Target, the bacterial ribosomal silencing factor RsfS: MQQAEASRERKIDPIDLAVALAAVLDRKKADHIEVLDLRSITILADYFVLASGFARIQIQALCDAALEEGRLIKKKCRSVEGYEDSGWILMDYGDVIVHLLTEESRDYYRLERLWGDAPRVDWQTSPLPVHSEEGSK

Starting design, a 76-residue minibinder: MKSLKEMSKEELIKFVEEIKKEMEELMKKYGVDDKKVLEEADQAIEGIRKGAGADAAILAVYQRRAFVRKLEELNQ

Here is the predicted structure of the unmutated complex.
């Protein structure tokens, strides 16, 4: 049982990944955490995870925490953009894209308004992050 | 290539416009109509005009890479 879960390489349901990432960001005190369900709206991604910090150093720390969570559940981040010197860090997990922004940058980009029609996932009442798949992708 | 951080506002806008055009061409190639992706590129251009700088262009590059990957998965 535990061995079978450990051998399921990177095949986590995108919603479970998004929820796990939101949860770790919450533990690390990110603000304005939202998980957007994009599956009926765009082919770009299945989910966005949005979160804010007060400063670049904080969103860097949030990014580091998210990377560690992905490592623990065996889902590797394909790339991280903006980490060094930006008020906006973007993390590509494939079907899930994480946006970490300072509050100032969030006002500029207005991502949640552009995607305002997307249903929100209730990530706080979802099952705890899991390492196994429930029969989807 | 010139670093995105070194580009002027006009250069960044042109850069994102080229990415948007490439995504439009890919949509035509694969028979996909995804207006939200194009709207996000337009939002990046607007952000650059308002002073967002290279961060908006980084988003556009990222969107293109994710979009290409998703199209390839659908075309399998």

The target site includes strands carrying Glu81, Trp88, Leu90 and Asp92, a loop running from Ile41 to Ala45, and a helical stretch with Tyr109, Leu114 and Trp115. The binder meets it mainly through helix 3, with help from helix 2 and the loop before it. All structures and binding effects here are computed estimates that only experiments could confirm. Each variant is compared with the baseline, the best design so far.

Q: Do I58R and Y62N make the binder bind the target better?

A: No, predicted binding stays about the same. On helix 3, Ile58 lies against the target's Glu81, whereas Arg58 touches neighbouring Gly82 and makes no salt bridge. Asn62 keeps the contact Tyr62 has with the target's Leu90, so a large ring seems dispensable there. The starting design remains the baseline.

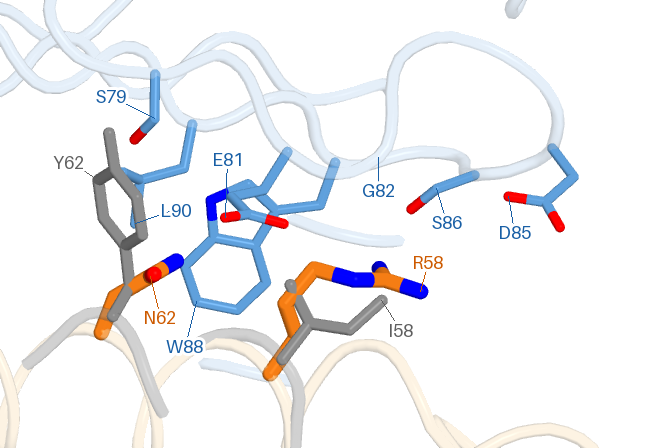
I58R and Y62N near the target's Glu81, Gly82 and Leu90, with old side chains gray, new ones orange and target residues blue. Dashes in these pictures mark polar contacts in a single prediction; the text follows the consensus of the predictions, so the two can differ.

Q: What is the expected outcome of Y62N with Q63Y?

A: Binding is likely comparable to the baseline. Asn62 touches the target's Glu81 as well as Leu90. One position along helix 3, Gln63 meets only the target's Leu44, while the larger tyrosine also reaches Phe48. The extra contacts bring no clear gain, and neither change is kept.

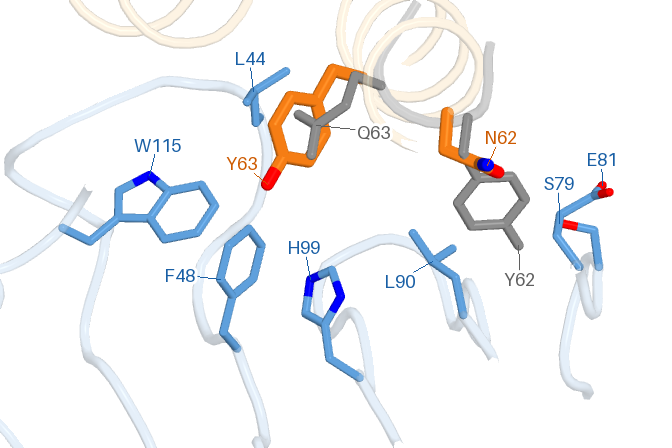
Y62N and Q63Y with the target's Leu44, Phe48, Glu81 and Leu90.

Q: Is this binder improved by Y62W and R65L?

A: It appears not; predicted binding worsens. The variant cannot be placed reliably, so its contacts are unknown. Leucine cannot make Arg65's salt bridge to the target's Glu81, and tryptophan may be too bulky where Tyr62 meets the target's Leu90. Both changes are dropped.

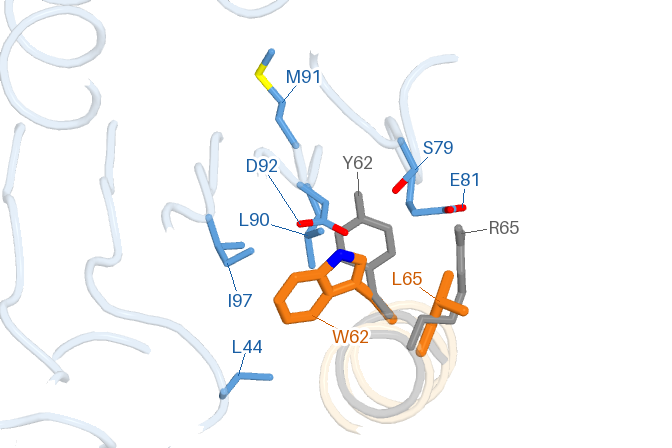
Y62W and R65L beside the target's Glu81, Leu90 and Asp92.

Q: Do K36E and L59A favour or disfavour binding?

A: They strongly disfavour it in the prediction, which finds no dependable pose. Lys36, on helix 2, lies along the target's Ile41 and Trp115 and hydrogen-bonds to the Leu114 backbone. Glutamate is shorter and cannot donate that bond. On helix 3, alanine would give up much of Leu59's reach toward the target's Trp88. Either loss could matter, and the baseline stands.

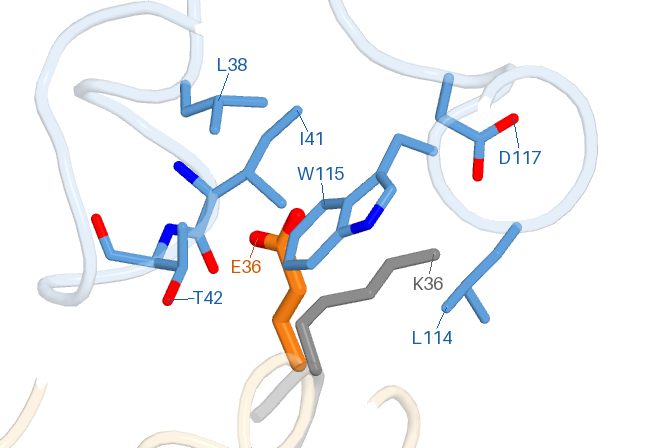
K36E, laid onto the earlier design's pose, near the target's Ile41, Leu114, Trp115 and Asp117.

Q: Do D55A and R69F make the binder bind better?

A: No, it is predicted to bind far worse, with its position left uncertain. Early in helix 3, Asp55 hydrogen-bonds to the target's Ser86 and touches Tyr109; alanine cannot make that bond. Further along, phenylalanine removes Arg69's like-charge pairing with the target's Arg78, but may suit those charged surroundings poorly. The pair is discarded.

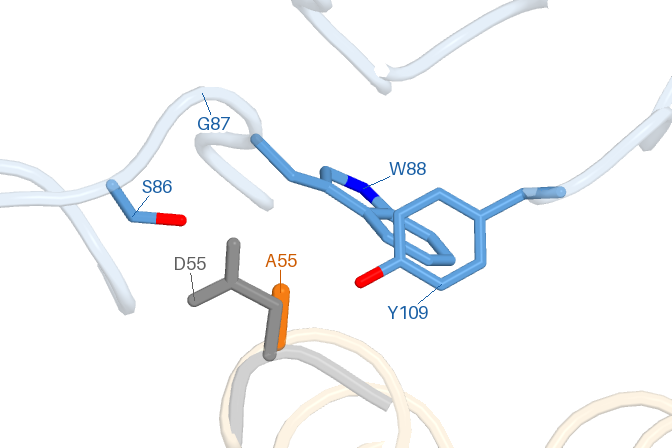
D55A, laid onto the earlier design's pose, beside the target's Ser86, Trp88 and Tyr109.

Q: How are K5L and Y62L expected to compare with the baseline?

A: Binding is likely much impaired, and no trustworthy pose emerges. Lys5, in the binder's opening loop, touches the target's Asp85, an acidic neighbour less suited to leucine. Leu62 could in principle keep Tyr62's nonpolar contact with the target's Leu90, but lacks a polar group for nearby Glu81. The cause is unresolved, and neither change stays.

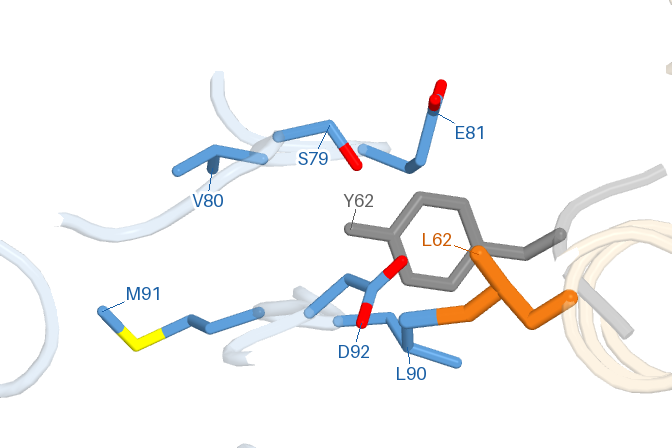
Y62L near the target's Ser79, Glu81 and Leu90.

Q: Is the binder improved by G47P and Q63Y?

A: It appears not; modelled binding worsens and the placement becomes unreliable. Gly47 has no steady target contact, but it lies in helix 2, which proline could distort. That is the likelier problem, since replacing Gln63 beside the target's Leu44 with tyrosine is tolerated alongside Y62N. The baseline is unchanged.

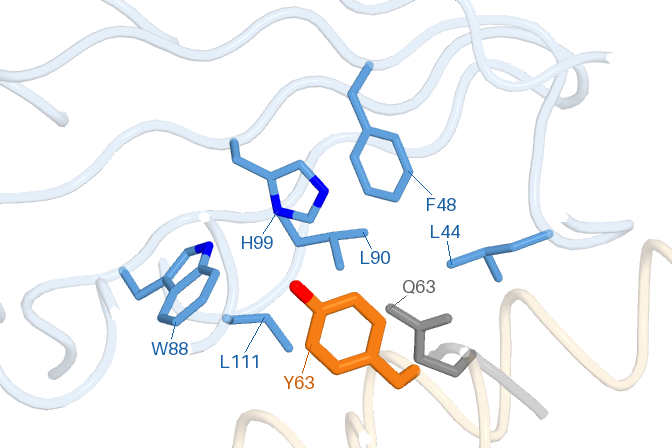
Q63Y among the target's Leu44, Phe48 and His99.

Q: Do K36D, E39Y and I58T favour or disfavour binding?

A: They are predicted to disfavour it heavily, leaving no clear binding arrangement. Aspartate, like glutamate, cannot donate Lys36's hydrogen bond to the target's Leu114 backbone. Tyrosine adds bulk on helix 2 where Glu39 only grazes that leucine, and threonine shrinks the side chain facing the target's Glu81. An acid at binder position 36 is a recurring suspect, though never tested alone. All three are dropped.

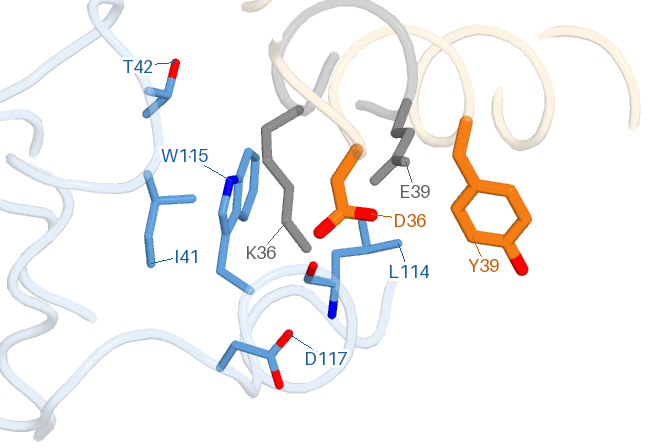
K36D and E39Y near the target's Leu114, Trp115 and Asp117.

Q: Do Q63Y and A66F make the binder bind better?

A: Yes, predicted binding goes up. Where Gln63 touches only the target's Leu44, Tyr63 also reaches Phe48, His99 and Trp115. A helical turn away, Ala66 hardly meets the target, whereas Phe66 covers its Leu90, Asp92 and Ile97. The two rings plausibly fill a largely hydrophobic surface that the smaller residues leave open.

The binder's Phe67 and Lys70 also gain contact with the target's Leu44, and the backbone of binder Ala52 hydrogen-bonds to target Tyr108. Both changes enter the baseline.

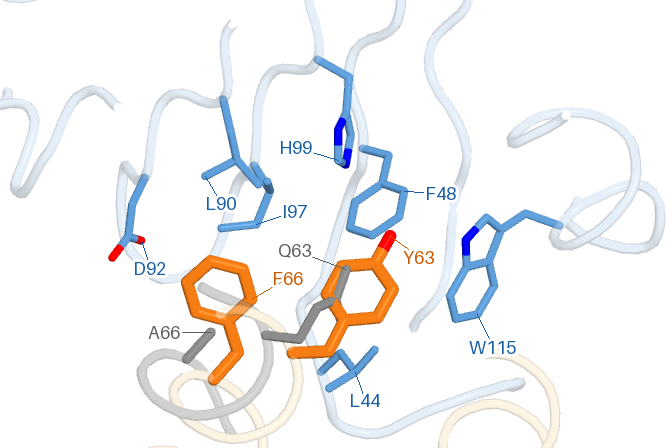
Q63Y and A66F against the target's Leu44, Phe48, Leu90, Ile97, His99 and Trp115.

Q: What outcome is expected from L59K and R69K?

A: Binding is likely far weaker than the baseline's. Lys59 still touches the target's Trp88, but brings a charge into a nonpolar contact. In this baseline Arg69 forms a salt bridge with the target's Asp92; Lys69 loses it and only brushes Arg78. The binder's Asp55 also loses a hydrogen bond to the target's Tyr109. Both changes are set aside.

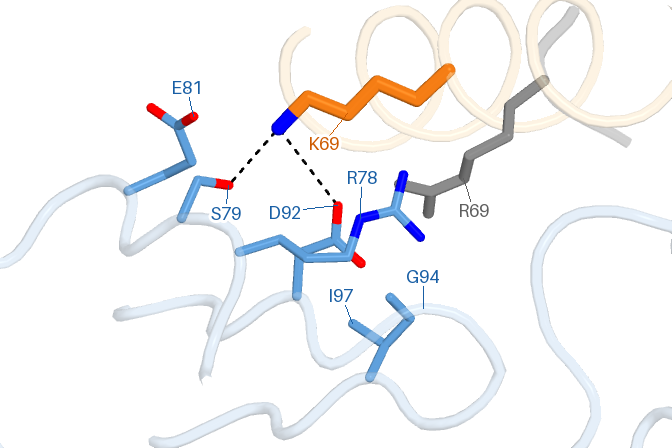
R69K near the target's Arg78 and Asp92.

Q: Is the binder improved by F67M and K70Y?

A: It appears not; computed binding worsens sharply, with no reliable pose. Phe67 and Lys70, late in helix 3, both rest against the target's Ile43 and Leu44, and the lysine pairs with its Asp95. Methionine replaces a rigid ring with a flexible chain, while tyrosine removes the charge, so the hold on this loop probably suffers. Neither is kept.

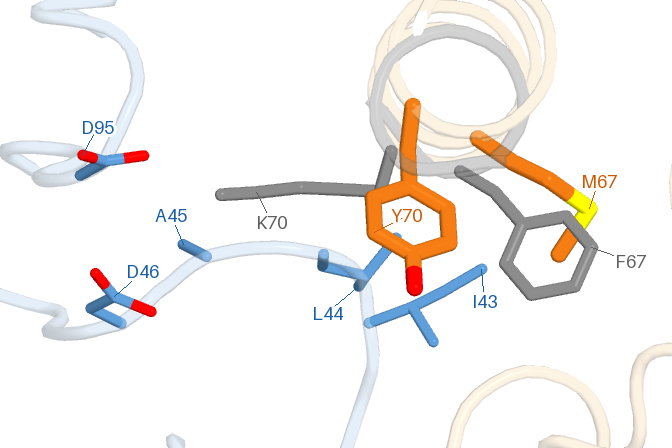
F67M and K70Y beside the target's Ile43, Leu44 and Asp95.

Q: Do D34M and K70M favour or disfavour binding?

A: They are predicted to disfavour it strongly, and the binder's placement is again in doubt. Asp34, in the loop before helix 2, hydrogen-bonds to the target's Thr42 and Ile43 backbone. Methionine is a poor substitute for those bonds and cannot make Lys70's salt bridge to the target's Asp95. The baseline keeps both polar residues.

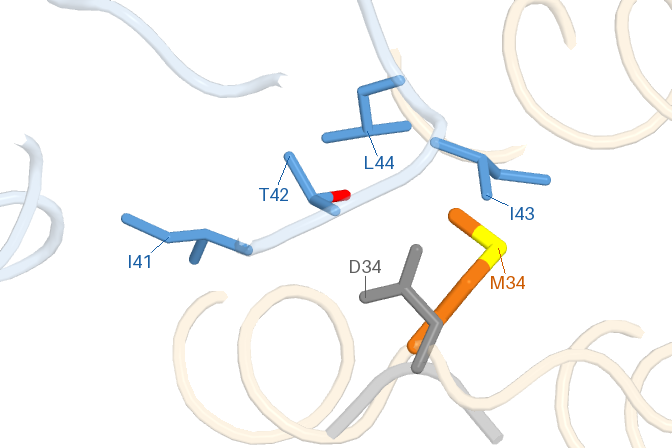
D34M, laid onto the earlier design's pose, by the target's Thr42 and Ile43.

Q: Do E24K and Y62H make the binder bind better?

A: Yes, binding rises in the prediction. Position 24, on helix 1, has no steady target contact as either residue. Tyr62 touches the target's Leu90 and hydrogen-bonds to Glu81, whereas the smaller His62 only rests against Glu81. These contacts do not explain the gain, and neither change can be credited alone. Both are carried forward.

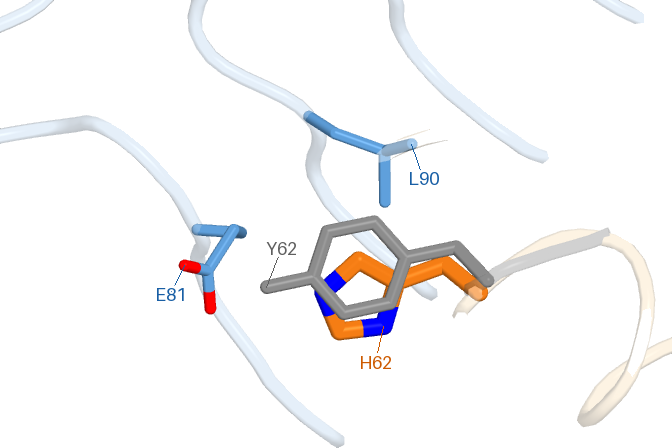
Y62H with the target's Glu81 and Leu90.

Q: How are H62Y and F66A expected to fare against the baseline?

A: Binding is likely severely impaired. Tyr62 regains the target's Leu90, but Ala66 abandons Phe66's contacts with Leu90, Asp92 and Ile97 and merely skims Leu44. The binder's Arg65 also loses a salt bridge to the target's Asp92. Since Tyr62 works alongside Phe66 in an earlier baseline, the missing phenylalanine is probably the larger cost. His62 and Phe66 stay.

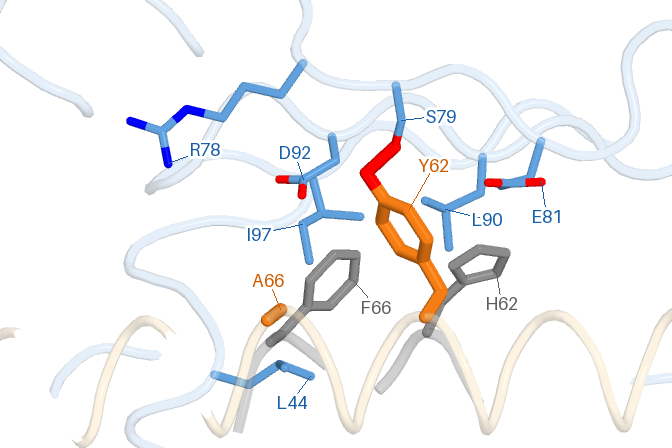
H62Y and F66A near the target's Glu81, Leu90, Asp92 and Ile97.

Q: Is the binder improved by Q43F and A56M?

A: It appears so; predicted binding strengthens. On helix 2, the binder's Gln43 hydrogen-bonds to the backbone of the target's Tyr109 and Arg110; phenylalanine trades these bonds for contact with Leu111 and Leu114. On helix 3, Ala56 scarcely reaches the target's Tyr109, while Met56 meets both it and Trp88. Burying more nonpolar surface is a plausible explanation.

Elsewhere, binder Lys36 gains contact with target Thr42 and Leu114, and binder Glu46 pairs with target Arg113, although binder Ala52 loses contact with target Tyr108. Both changes join the baseline.

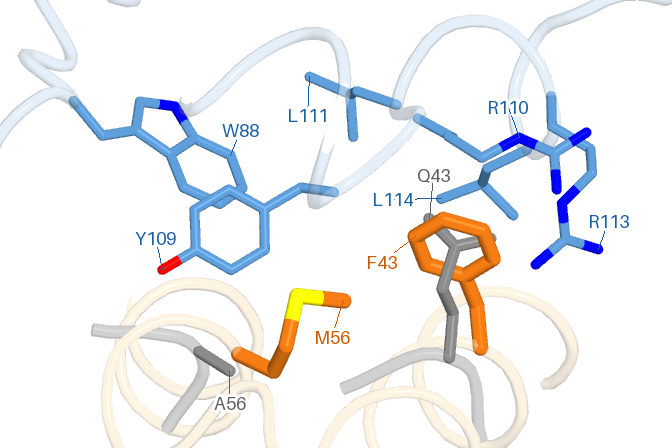
Q43F and A56M among the target's Trp88, Tyr109, Leu111 and Leu114.

Q: Do G31K, E40M and D55A favour or disfavour binding?

A: They favour it in the model. Loop position 31 makes no steady target contact before or after. On helix 2, Met40 touches the target's Leu114 as Glu40 does, but is a better chemical match for leucine. Ala55 still meets the target's Tyr109, giving up Asp55's hydrogen bond to it and contact with Trp88. A like-charge pairing between binder Lys50 and target Arg113 also disappears.

All three are kept, with the credit undivided. The earlier setback with D55A may therefore reflect R69F or the different background.

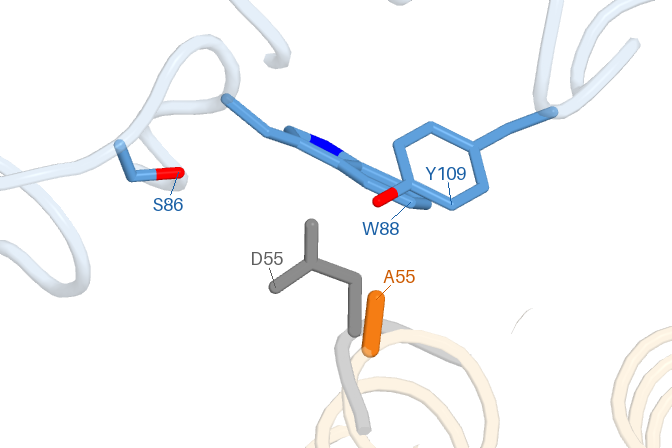
D55A beside the target's Ser86, Trp88 and Tyr109.

Q: Do V32P, V37I and R69K make the binder bind better?

A: No, it is predicted to bind worse. Loop position 32 has no steady target contact with either residue. On helix 2, Ile37 makes less contact with the target's Leu44 than Val37, despite its size. Lys69 again loses the salt bridge to the target's Asp92, while staying near the like-charged Arg78, suggesting that arginine's reach matters. None is adopted.

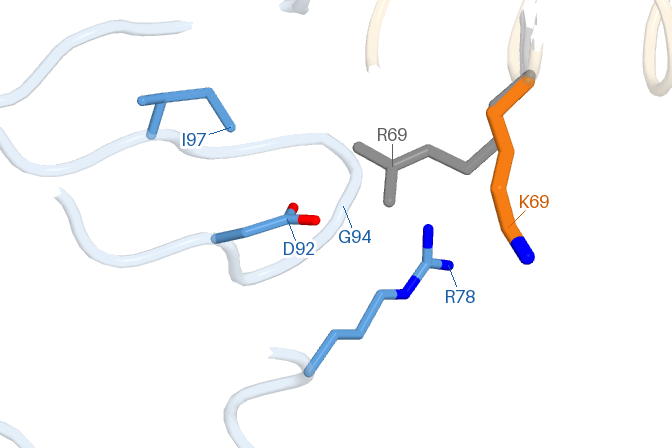
R69K with the target's Arg78, Asp92 and Ile97.

Q: What is the expected effect of K36Y and M56F?

A: Binding is likely impaired. Tyr36 preserves the hydrogen bond to the target's Leu114 backbone and reaches Leu44, but loses Lys36's contact with Trp115 and salt bridge to Asp117. Phe56 adds the target's Leu111 to Met56's contacts. Meanwhile binder His62 loses its regained contact with target Leu90, and binder Tyr63 parts from target Trp115, hinting that the added bulk shifts the fit. The baseline holds.

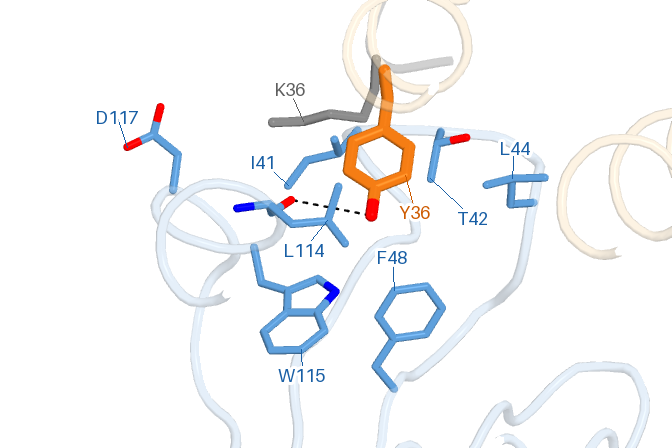
K36Y near the target's Ile41, Leu114, Trp115 and Asp117.

Q: Is the binder improved by H62A and R65K?

A: It appears not; predicted binding falls. His62 touches the target's Glu81 and Leu90, whereas alanine only just reaches Leu90. Lys65 exchanges Arg65's salt bridge to the target's Asp92 for one to Glu81 and a hydrogen bond to Ser79. These new bonds apparently do not make up for the losses, and both changes are dropped.

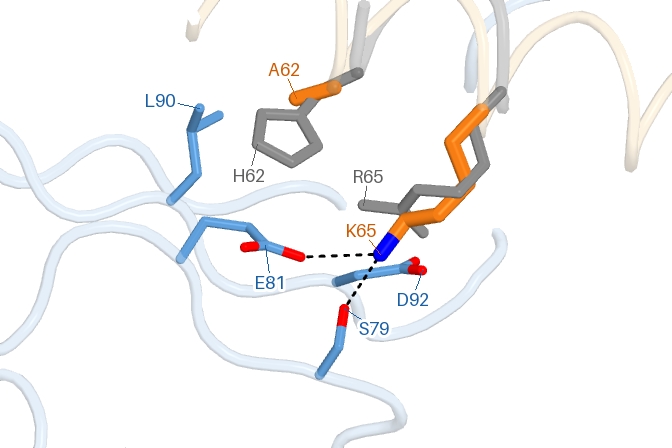
H62A and R65K with the target's Ser79, Glu81, Leu90 and Asp92.

The best design overall carries E24K, G31K, E40M, Q43F, D55A, A56M, Y62H, Q63Y and A66F. It is predicted to bind far better than the starting design, with a confidently modelled interface.

Final design: MKSLKEMSKEELIKFVEEIKKEMKELMKKYKVDDKKVLEMADFAIEGIRKGAGAAMAILAVHYRRFFVRKLEELNQ

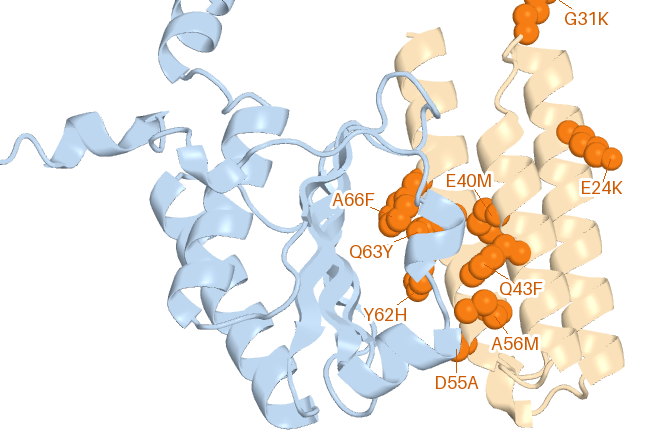
The whole final complex, with the target pale blue, the binder pale orange and side chains that differ from the start as orange spheres.

For this target, the predictions favour an aromatic centre on helix 3. The binder's Phe66 covers the target's Leu90 and Ile97, while its Tyr63 meets Leu44 and Phe48 and, in the final model, hydrogen-bonds to His99 and Trp115. Nonpolar side chains extend this centre: binder Met56 and Leu59 at target Trp88, Met40 and Phe43 at target Leu114, and Phe67 at target Ile43 and Leu44. Binder position 62 appears to suit a medium-sized polar residue such as histidine.

Around that centre, the predictions favour binder Asp34 for hydrogen bonds to the target's loop, and long positive side chains facing its acids: Lys36 for target Asp117, Arg65 and Arg69 for target Asp92, and Lys70 for target Asp95. In the binder, they argue against replacing those residues, especially with an acid at 36, and against alanine at 66, alanine or lysine at 59, and proline within helix 2. Because the changes come in groups, these preferences for single positions remain inferences.